# A three-helix minibinder on a bacterial nucleotidyltransferase domain

The surface this binder covers is a short helix and the loop leading into it, on a bacterial nucleotidyltransferase domain-containing protein. Methionines and alanines give the helix a nonpolar face, bordered by arginines and glutamates. Every structure and binding outcome described here is computed rather than measured.

Target sequence: MANGWSRCCGSDWVVAELDLSQLCLDPRRLAMVQGILRRLLPRSEVWAYGSRITGLSHEASDLDLVARNPDDPNREQPGVAAARMAFMESGLPLRVDLRDWARLPDSFRREIQQGHVVLQIPGRRDDSGVFHVP

Starting binder, 72 residues: NEEREERIRRELRERVRNKILDMIRKFPGNPKEQRRLRKHLRYLLEEDGSILELKEMLNYLREEEAKQEAAQ

Computed backbone of the complex, before any changes:
């Protein structure tokens, strides 16, 4: 289990605090992205990379995301295509480029590993599979 | 093998493409749905999907079709 239960003021969700200070994305759009990921890829680790992490982005830059299977990052996971389609339907004024880590070549993986922000870790409560949603 | 998987993938890709086109024809009076479907079609043209991803796209489209039919 990547995380046990934890509590924050006003929230009891068992999620490690994530440092998103390097991610250049306004809070409203970030919340929309997080909502879709939580709904369609709740068990995935998701990283953000690319220009929105390196400081080279503008308002319309793509949001580059990669989903990783927490049990085996070399195995494809369900939900990635569904999440892409949901992003296309969302009305976000930017393109979300969501990839599956398992399908990336090693050189691309190495680049992402050198510069990314963890946007989502799998939400887990206990072995019963009960999740708390904020 | 690799050749069999590639053939399966191309067949699935064609099925997804045909499904999108069928839905575009089926729901002509819904311009928001038309724009969404054309975005999916453009994505399909630009990206090679895995067998898993193409199956998920097809399932997603079938579920959306059922919702649109129920709304009519």
């Amino acid at each position: 289990m990547a995380n046990g239960w934890s509590r924050c003021c006003g929230s009891d969700w068992v999620v490690a605090e994530l440092d998103l200070s390097q991610l250049c994305l306004d809070p409203r759009r970030l919340a929309m992205v997080q909502g879709i990921l939580r709904r369609l890829l709740p068990r995935s680790e998701v990283w953000a990379y690319g220009s929105r992490i390196t400081g080279l982005s503008h308002e319309a830059s793509d949001l580059d995301l990669v989903a990783r299977n927490p049990d085996d990052p070399n195995r494809e996971q369900p939900g990635v295509a569904a999440a892409r389609m949901a992003f296309m339907e969302s009305g976000l004024p930017l393109r979300v480029d969501l990839r599956d880590w398992a399908r990336l070549p090693d050189s691309f993986r190495r680049e992402i590993q050198q510069g990314h922000v963890v946007l989502q870790i799998p939400g887990r409560r206990d072995d019963s599979g009960v999740f708390h949603v904020p | 093998n690799e050749e069999r998987e590639e053939r399966i993938r191309r067949e699935l890709r064609e099925r997804v493409r045909n499904k999108i086109l069928d839905m575009i024809r089926k729901f002509p009076g819904n311009p928001k749905e038309q724009r969404r479907l054309r975005k999916h079609l453009r994505y399909l043209l630009e990206e090679d999907g895995s067998i898993l991803e193409l199956k998920e796209m097809l399932n997603y489209l079938r579920e959306e079709e059922a919702k649109q039919e129920a709304a009519q």

In the starting model, the binder's second and third helices lie against the target. Binder His40 and Tyr43, on helix 2, cover target Met88, while His40, Met57, Tyr60 and Leu61 surround target Met85. The binder's connecting loop and the start of helix 3 face target Glu76 to Ala81 and the nearby Arg103.

Each variant is compared with the parent sequence, meaning the best design up to that point. Mutations always refer to the binder.

## The connecting loop and the start of helix 3

Put simply, D48E is predicted to leave the binder sticking to the target about as before. Binder Asp48 hydrogen bonds to target Arg103 through its backbone, whereas the longer glutamate finds no lasting partner. Binder Tyr60 also loses its hydrogen bond to target Glu89. Neither bond seems decisive here, and the parent stays.

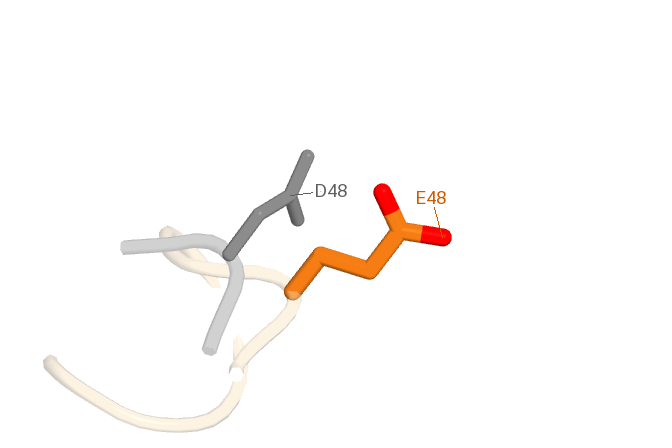
The D48E site, with no target residue near enough to draw; close-ups show the old side chain in gray, the new one in orange and target residues in blue. The close-ups each come from a single predicted structure, whose polar contacts are dashed; the discussion ignores those that don't recur across predictions.

With I24M, R36K and L52A installed, the model predicts an inferior binder that cannot be placed reliably on the target. In the parent, Ile24 on helix 1 makes no lasting contact, Arg36 rests against target Glu89, and Leu52 lies across target Glu76, Gln77 and Pro78. Shrinking that leucine could remove useful packing, but the three effects cannot be separated. All are dropped.

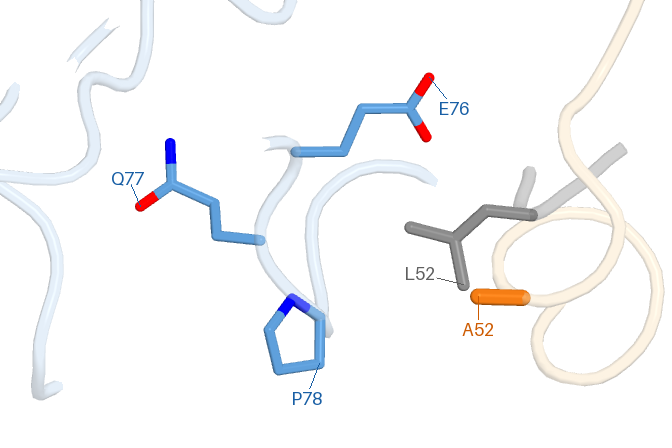
L52A beside target Glu76, Gln77 and Pro78.

With E53N, the binder is expected to bind less tightly. Binder Glu53 touches target Ala81 and forms salt bridges with Arg84 and Arg103, despite sitting near the acidic Glu76. Asparagine is shorter and neutral, and the variant has no dependable docked arrangement. The lost attraction to the arginines probably outweighs any relief from repulsion, so glutamate stays.

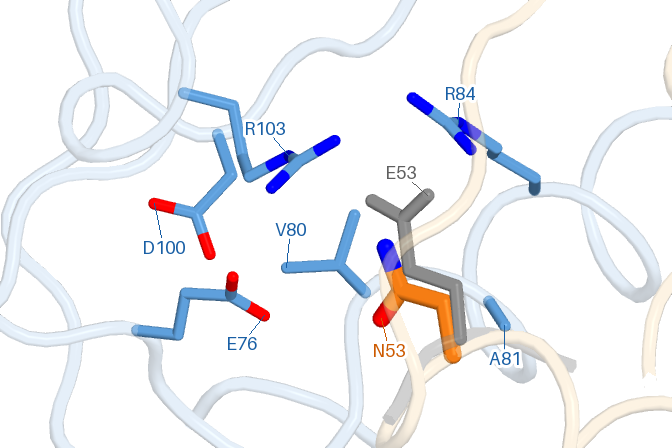
E53N among target Glu76, Ala81, Arg84 and Arg103.

For the L52Y variant, the predicted verdict is an impaired binder. Its position on the target becomes uncertain, so no new contacts can be read. A broad, rigid ring may fit poorly where the binder's leucine lies along target Glu76 to Pro78. The parent keeps Leu52.

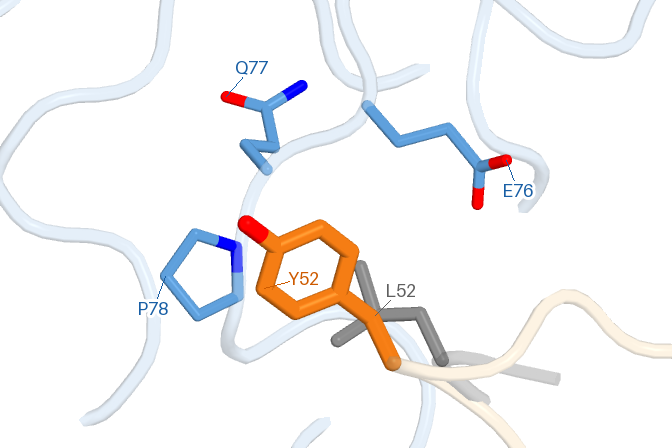
L52Y next to target Glu76, Gln77 and Pro78.

## The aromatic residues over the target helix

With K39V, Y43W and Y60W in place, the binder appears in the model to underperform its parent, and it finds no clear binding mode. Valine cannot reproduce the hydrogen bond from binder Lys39 to the backbone of target Met88. The tryptophans add bulk and remove the hydroxyls of Tyr43 and Tyr60, which hydrogen bond to target Arg84 and Glu89 respectively. Any of these changes could be responsible, and none is kept.

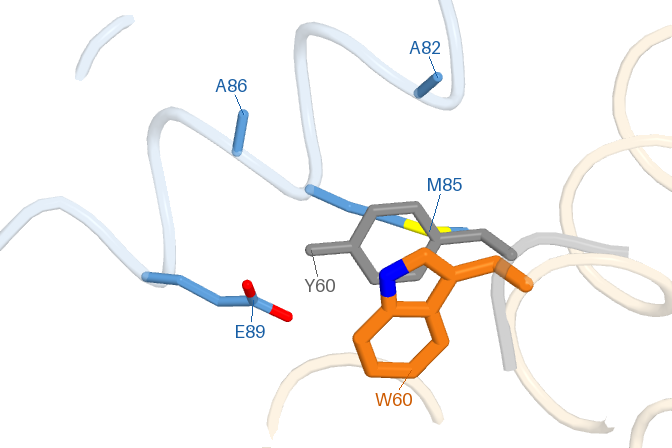
Y60W, one of this variant's mutations, with target Ala82, Met85, Ala86 and Glu89.

## The loop and its acidic neighbors

In plain terms, G49D should leave predicted binding about the same. Binder Gly49 only grazes target Arg103, while the aspartate forms a salt bridge with target Arg84. An exposed ion pair often gains little because both partners must give up contact with water, which may be the case here. The parent is unchanged.

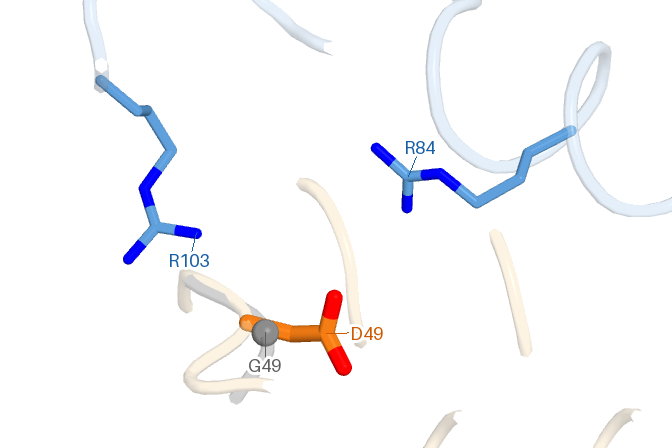
G49D near target Arg84 and Arg103.

With G49L installed, the prediction is a superior binder. The leucine only brushes target Arg84 and Arg103, so direct contact explains little. The neighboring binder Asp48 does gain a salt bridge with Arg103, suggesting that leucine settles the loop in a useful shape. Since aspartate brings no gain, simply replacing glycine seems insufficient. G49L is carried forward.

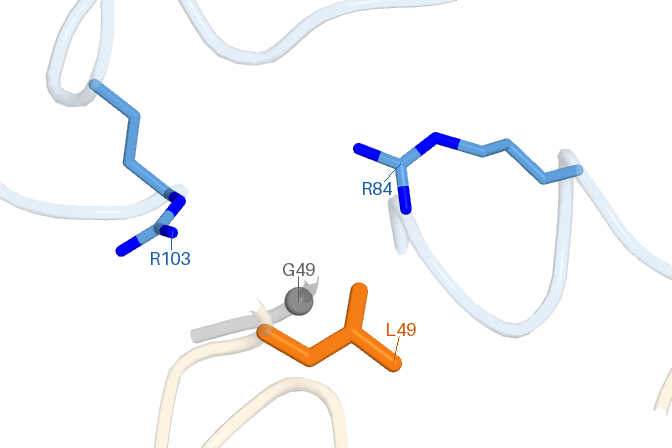
G49L near target Arg84 and Arg103.

With S50N, the binder is expected to bind much less tightly. Binder Ser50 hydrogen bonds to target Glu76, and the variant no longer docks convincingly. Asparagine can also donate hydrogen bonds, but its larger amide may not suit the spacing. A serine just before a helix can also cap it, so the binder's own shape may suffer. Ser50 stays.

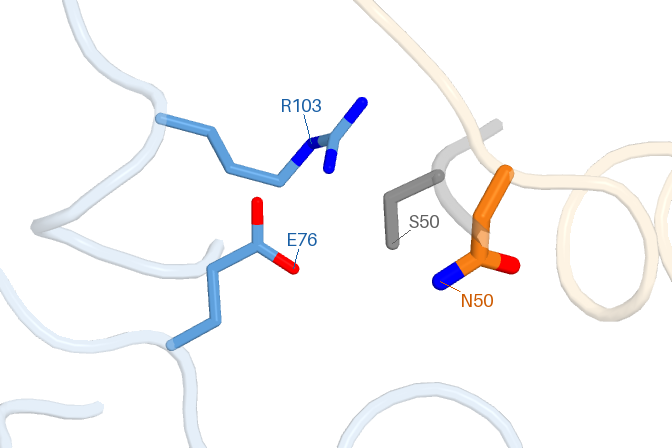
S50N with target Glu76 and Arg103.

For E53K, the computed verdict is a severely impaired binder, with no trustworthy placement. Lysine puts a positive charge where binder Glu53 pairs with target Arg84 and Arg103. Together with the asparagine result, this suggests that the arginines govern this site more than target Glu76 does. The mutation is discarded.

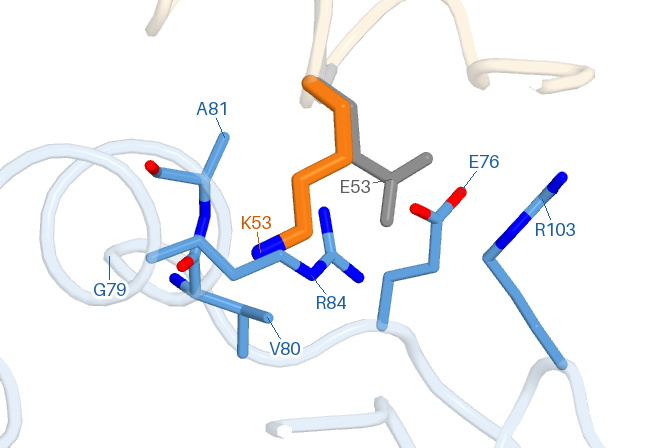
E53K laid onto the earlier design's pose, with target Glu76, Ala81, Arg84 and Arg103.

With E56D in place, the binder is predicted to outbind its parent. Binder Glu56 touches target Pro78 and Gly79 and hydrogen bonds to the backbone of Gly79 and Ala81. Aspartate keeps the Gly79 bond and now rests against Ala81. This is where the target helix begins, and exposed backbone NH groups at such sites suit a carboxylate.

The shorter side chain may also let the partners sit closer, since binder Tyr43 gains contact with target Met85. Meanwhile, target Arg84 exchanges its salt bridge with binder Glu53 for one with Glu47. E56D joins the parent sequence.

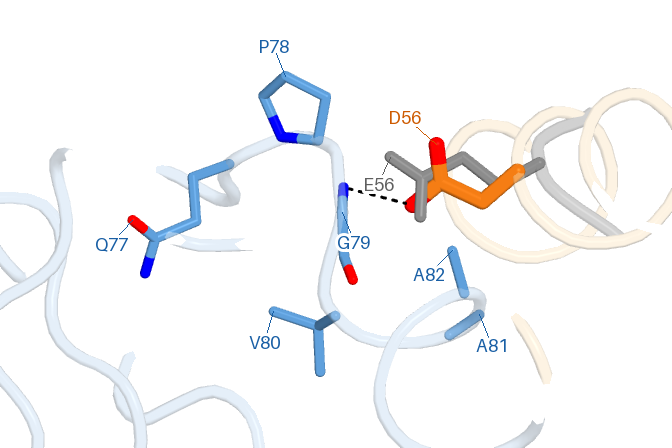
E56D beside target Pro78, Gly79, Val80 and Ala81.

## The face over target Met85 and Met88

Put simply, Y60R is predicted to make the binder stick far less tightly. Binder Tyr60 spreads over target Ala82, Met85, Ala86 and Glu89, and hydrogen bonds to that glutamate. Arginine could in principle pair with Glu89, yet no reliable complex emerges. A flexible, charged chain is probably a poor cover for this largely nonpolar patch, and tyrosine stays.

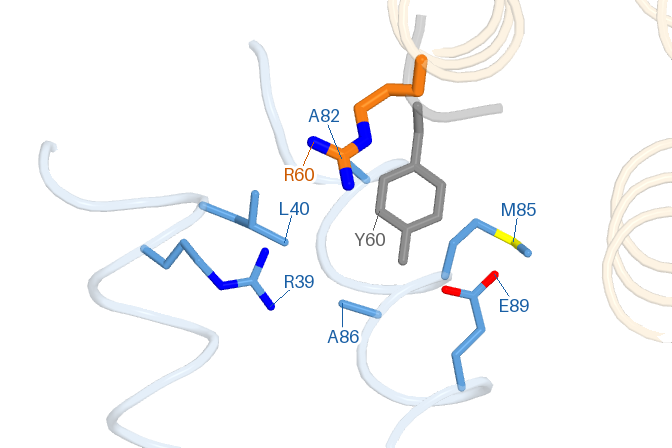
Y60R over target Ala82, Met85, Ala86 and Glu89.

With H40F installed, the model points to a superior binder. Binder His40 touches target Met85, Met88 and Glu89, with a hydrogen bond to the last. Phenylalanine gives up Glu89 and keeps the methionines. A nonpolar ring suits their flexible, sulfur-containing side chains, and that match seems worth more than the lost bond. H40F is carried forward.

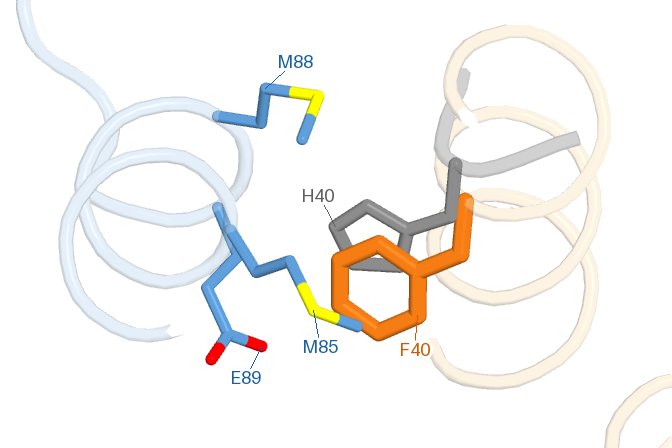
H40F with target Met85, Met88 and Glu89.

With Y43R, the binder is expected to bind far less tightly. Binder Tyr43 lies against target Arg84, Met85 and Met88 and hydrogen bonds to Arg84. Arginine retains only the Met88 packing and brings positive charge close to target Arg84 and Arg95. Binder Glu53 regains its bridge to Arg84, but this apparently cannot offset the repulsion and lost packing. The parent stands.

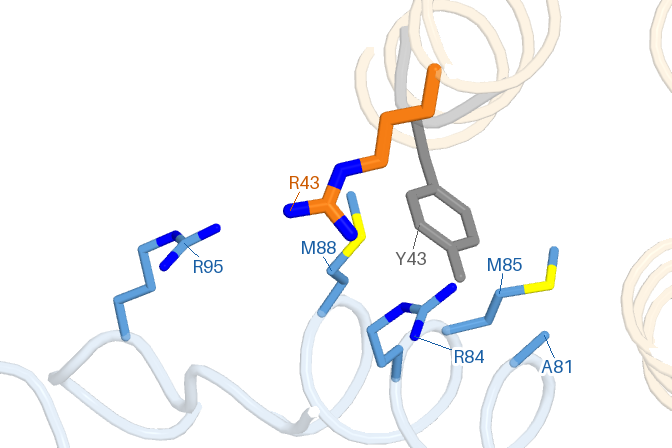
Y43R among target Arg84, Met85, Met88 and Arg95.

For Y43W on its own, the predicted verdict is a strongly impaired binder. Tryptophan keeps the tyrosine's packing partners and even reaches target Ala81, but the hydrogen bond to target Arg84 disappears. Both replacements at this position lose that bond, so it may matter, as may the exact size of the ring. Touching more of the target does not guarantee a better fit, and Tyr43 is retained.

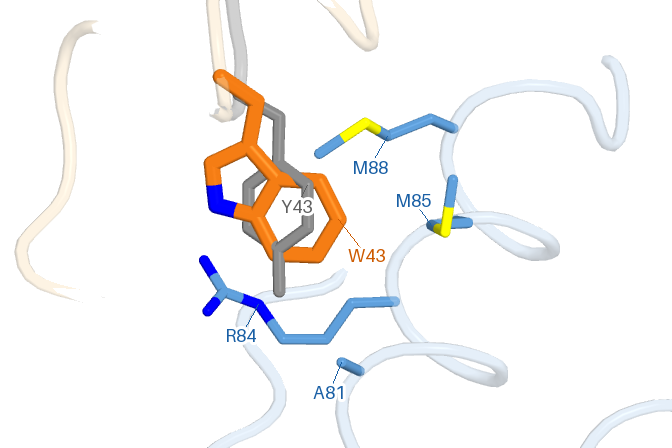
Y43W against target Ala81, Arg84, Met85 and Met88.

## Helix 3 and the rim of the interface

With L52K in place, the binder appears in the model to fall far short of its parent. Lysine still touches target Glu76, without forming a salt bridge, but loses the leucine's contacts with Gln77 and Pro78. Binder Phe40 picks up contact with target Glu89, to no evident benefit. As with tyrosine, the likely problem is losing leucine's compact, nonpolar fit against the target loop. Leu52 stays.

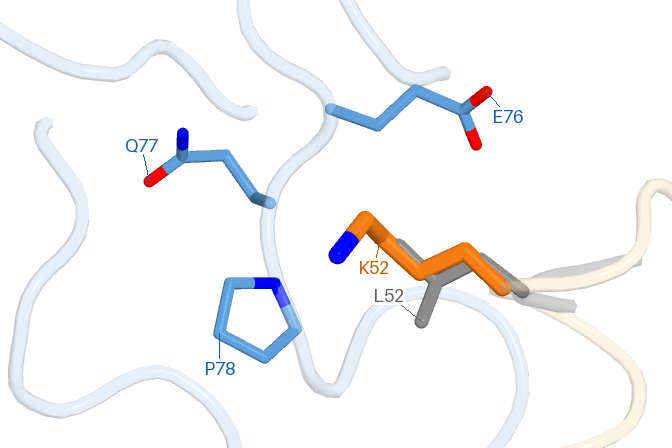
L52K beside target Glu76, Gln77 and Pro78.

Stated simply, D56L is predicted to weaken binding greatly, leaving the binder's position unresolved. In the current parent, Asp56 hydrogen bonds to the backbone of target Gly79, Val80 and Ala81. Leucine is similarly branched but cannot accept hydrogen bonds, and would probably cover those backbone groups without satisfying them. The aspartate is kept.

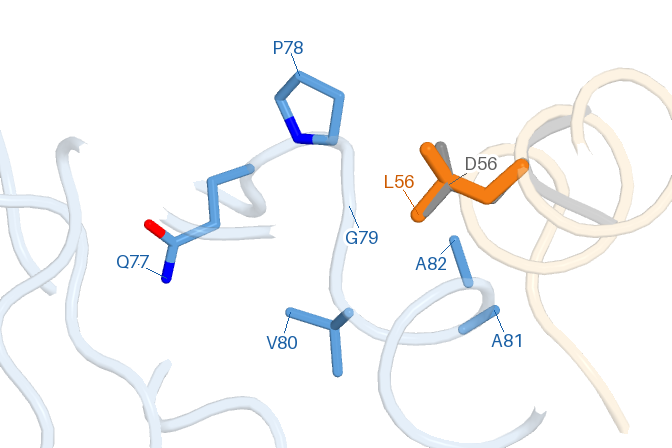
D56L laid onto the earlier design's pose, with target Pro78, Gly79, Val80 and Ala81.

With E53D, E63K and E64M installed, the prediction is a superior binder. Binder Asp53 preserves the salt bridge to target Arg103 and the contact with Ala81, though it no longer packs against the arginine and remains near Glu76. Position 63 has no lasting target contact before or after. Met64 only skims target Glu89, but it removes a negative charge from beside that acid, which may help. Binder Asp56 loses its packing against Ala81. No single mutation can take the credit, and all three are carried forward.

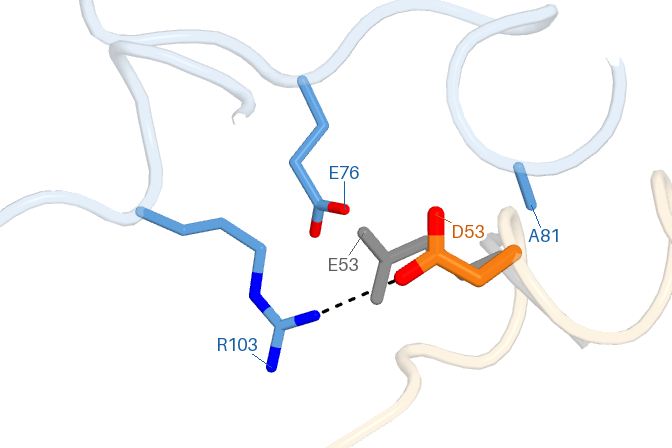
E53D, one of this variant's mutations, with target Glu76, Ala81 and Arg103.

With R4E, L21E and R36K, the binder is expected to bind about as tightly as its parent. Positions 4 and 21, on helix 1, make no lasting target contact in either form. Lys36 stays against target Glu89, exchanging the arginine's hydrogen bond to its backbone for a salt bridge. Binder Glu47 loses its bridge to target Arg84. These changes may cancel or may each be small, and the parent is retained.

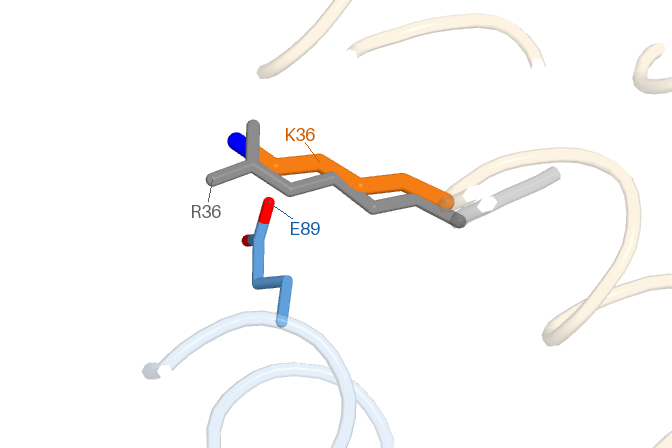
R36K, one of this variant's mutations, beside target Glu89.

## The resulting design

The best design combines H40F, G49L, E53D, E56D, E63K and E64M. Its interface is modelled with confidence, and it is predicted to bind far better than the starting sequence.

Final sequence: NEEREERIRRELRERVRNKILDMIRKFPGNPKEQRRLRKFLRYLLEEDLSILDLKDMLNYLRKMEAKQEAAQ

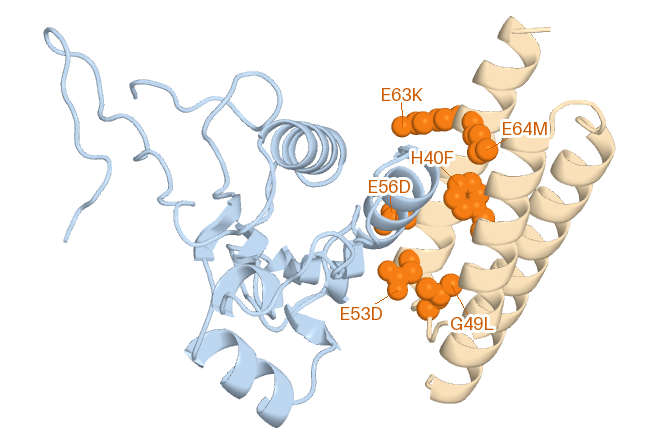
The whole final complex, with the target in pale blue, the binder in pale orange and side chains that differ from the start as orange spheres.

## What this target wants from a binder

The predictions favor a nonpolar cover over target Met85 and Met88, supplied by binder Phe40, Tyr43, Met57, Tyr60 and Leu61. Phenylalanine is preferred to histidine at 40. Tyrosine is the best residue tried at 43 and 60, where it combines packing with hydrogen bonds to target Arg84 and Glu89.

Along the target loop, the predictions favor leucine at binder position 52 against Pro78, serine at 50 facing Glu76, and a short carboxylate at 56 to meet the backbone at Gly79. Position 53 appears to need an acid to pair with target Arg103. Leucine is favored at 49, perhaps for its effect on the binder's loop, where Glu47 and Asp48 engage target Arg84 and Arg103.

The modelled results argue against positive charge at binder positions 43, 52, 53 and 60, larger side chains at 43, 50 and 52, and a nonpolar residue at 56. They also caution against valuing a new contact for its own sake, since an added salt bridge can bring no predicted gain, while a well-matched nonpolar ring can be worth giving up a hydrogen bond.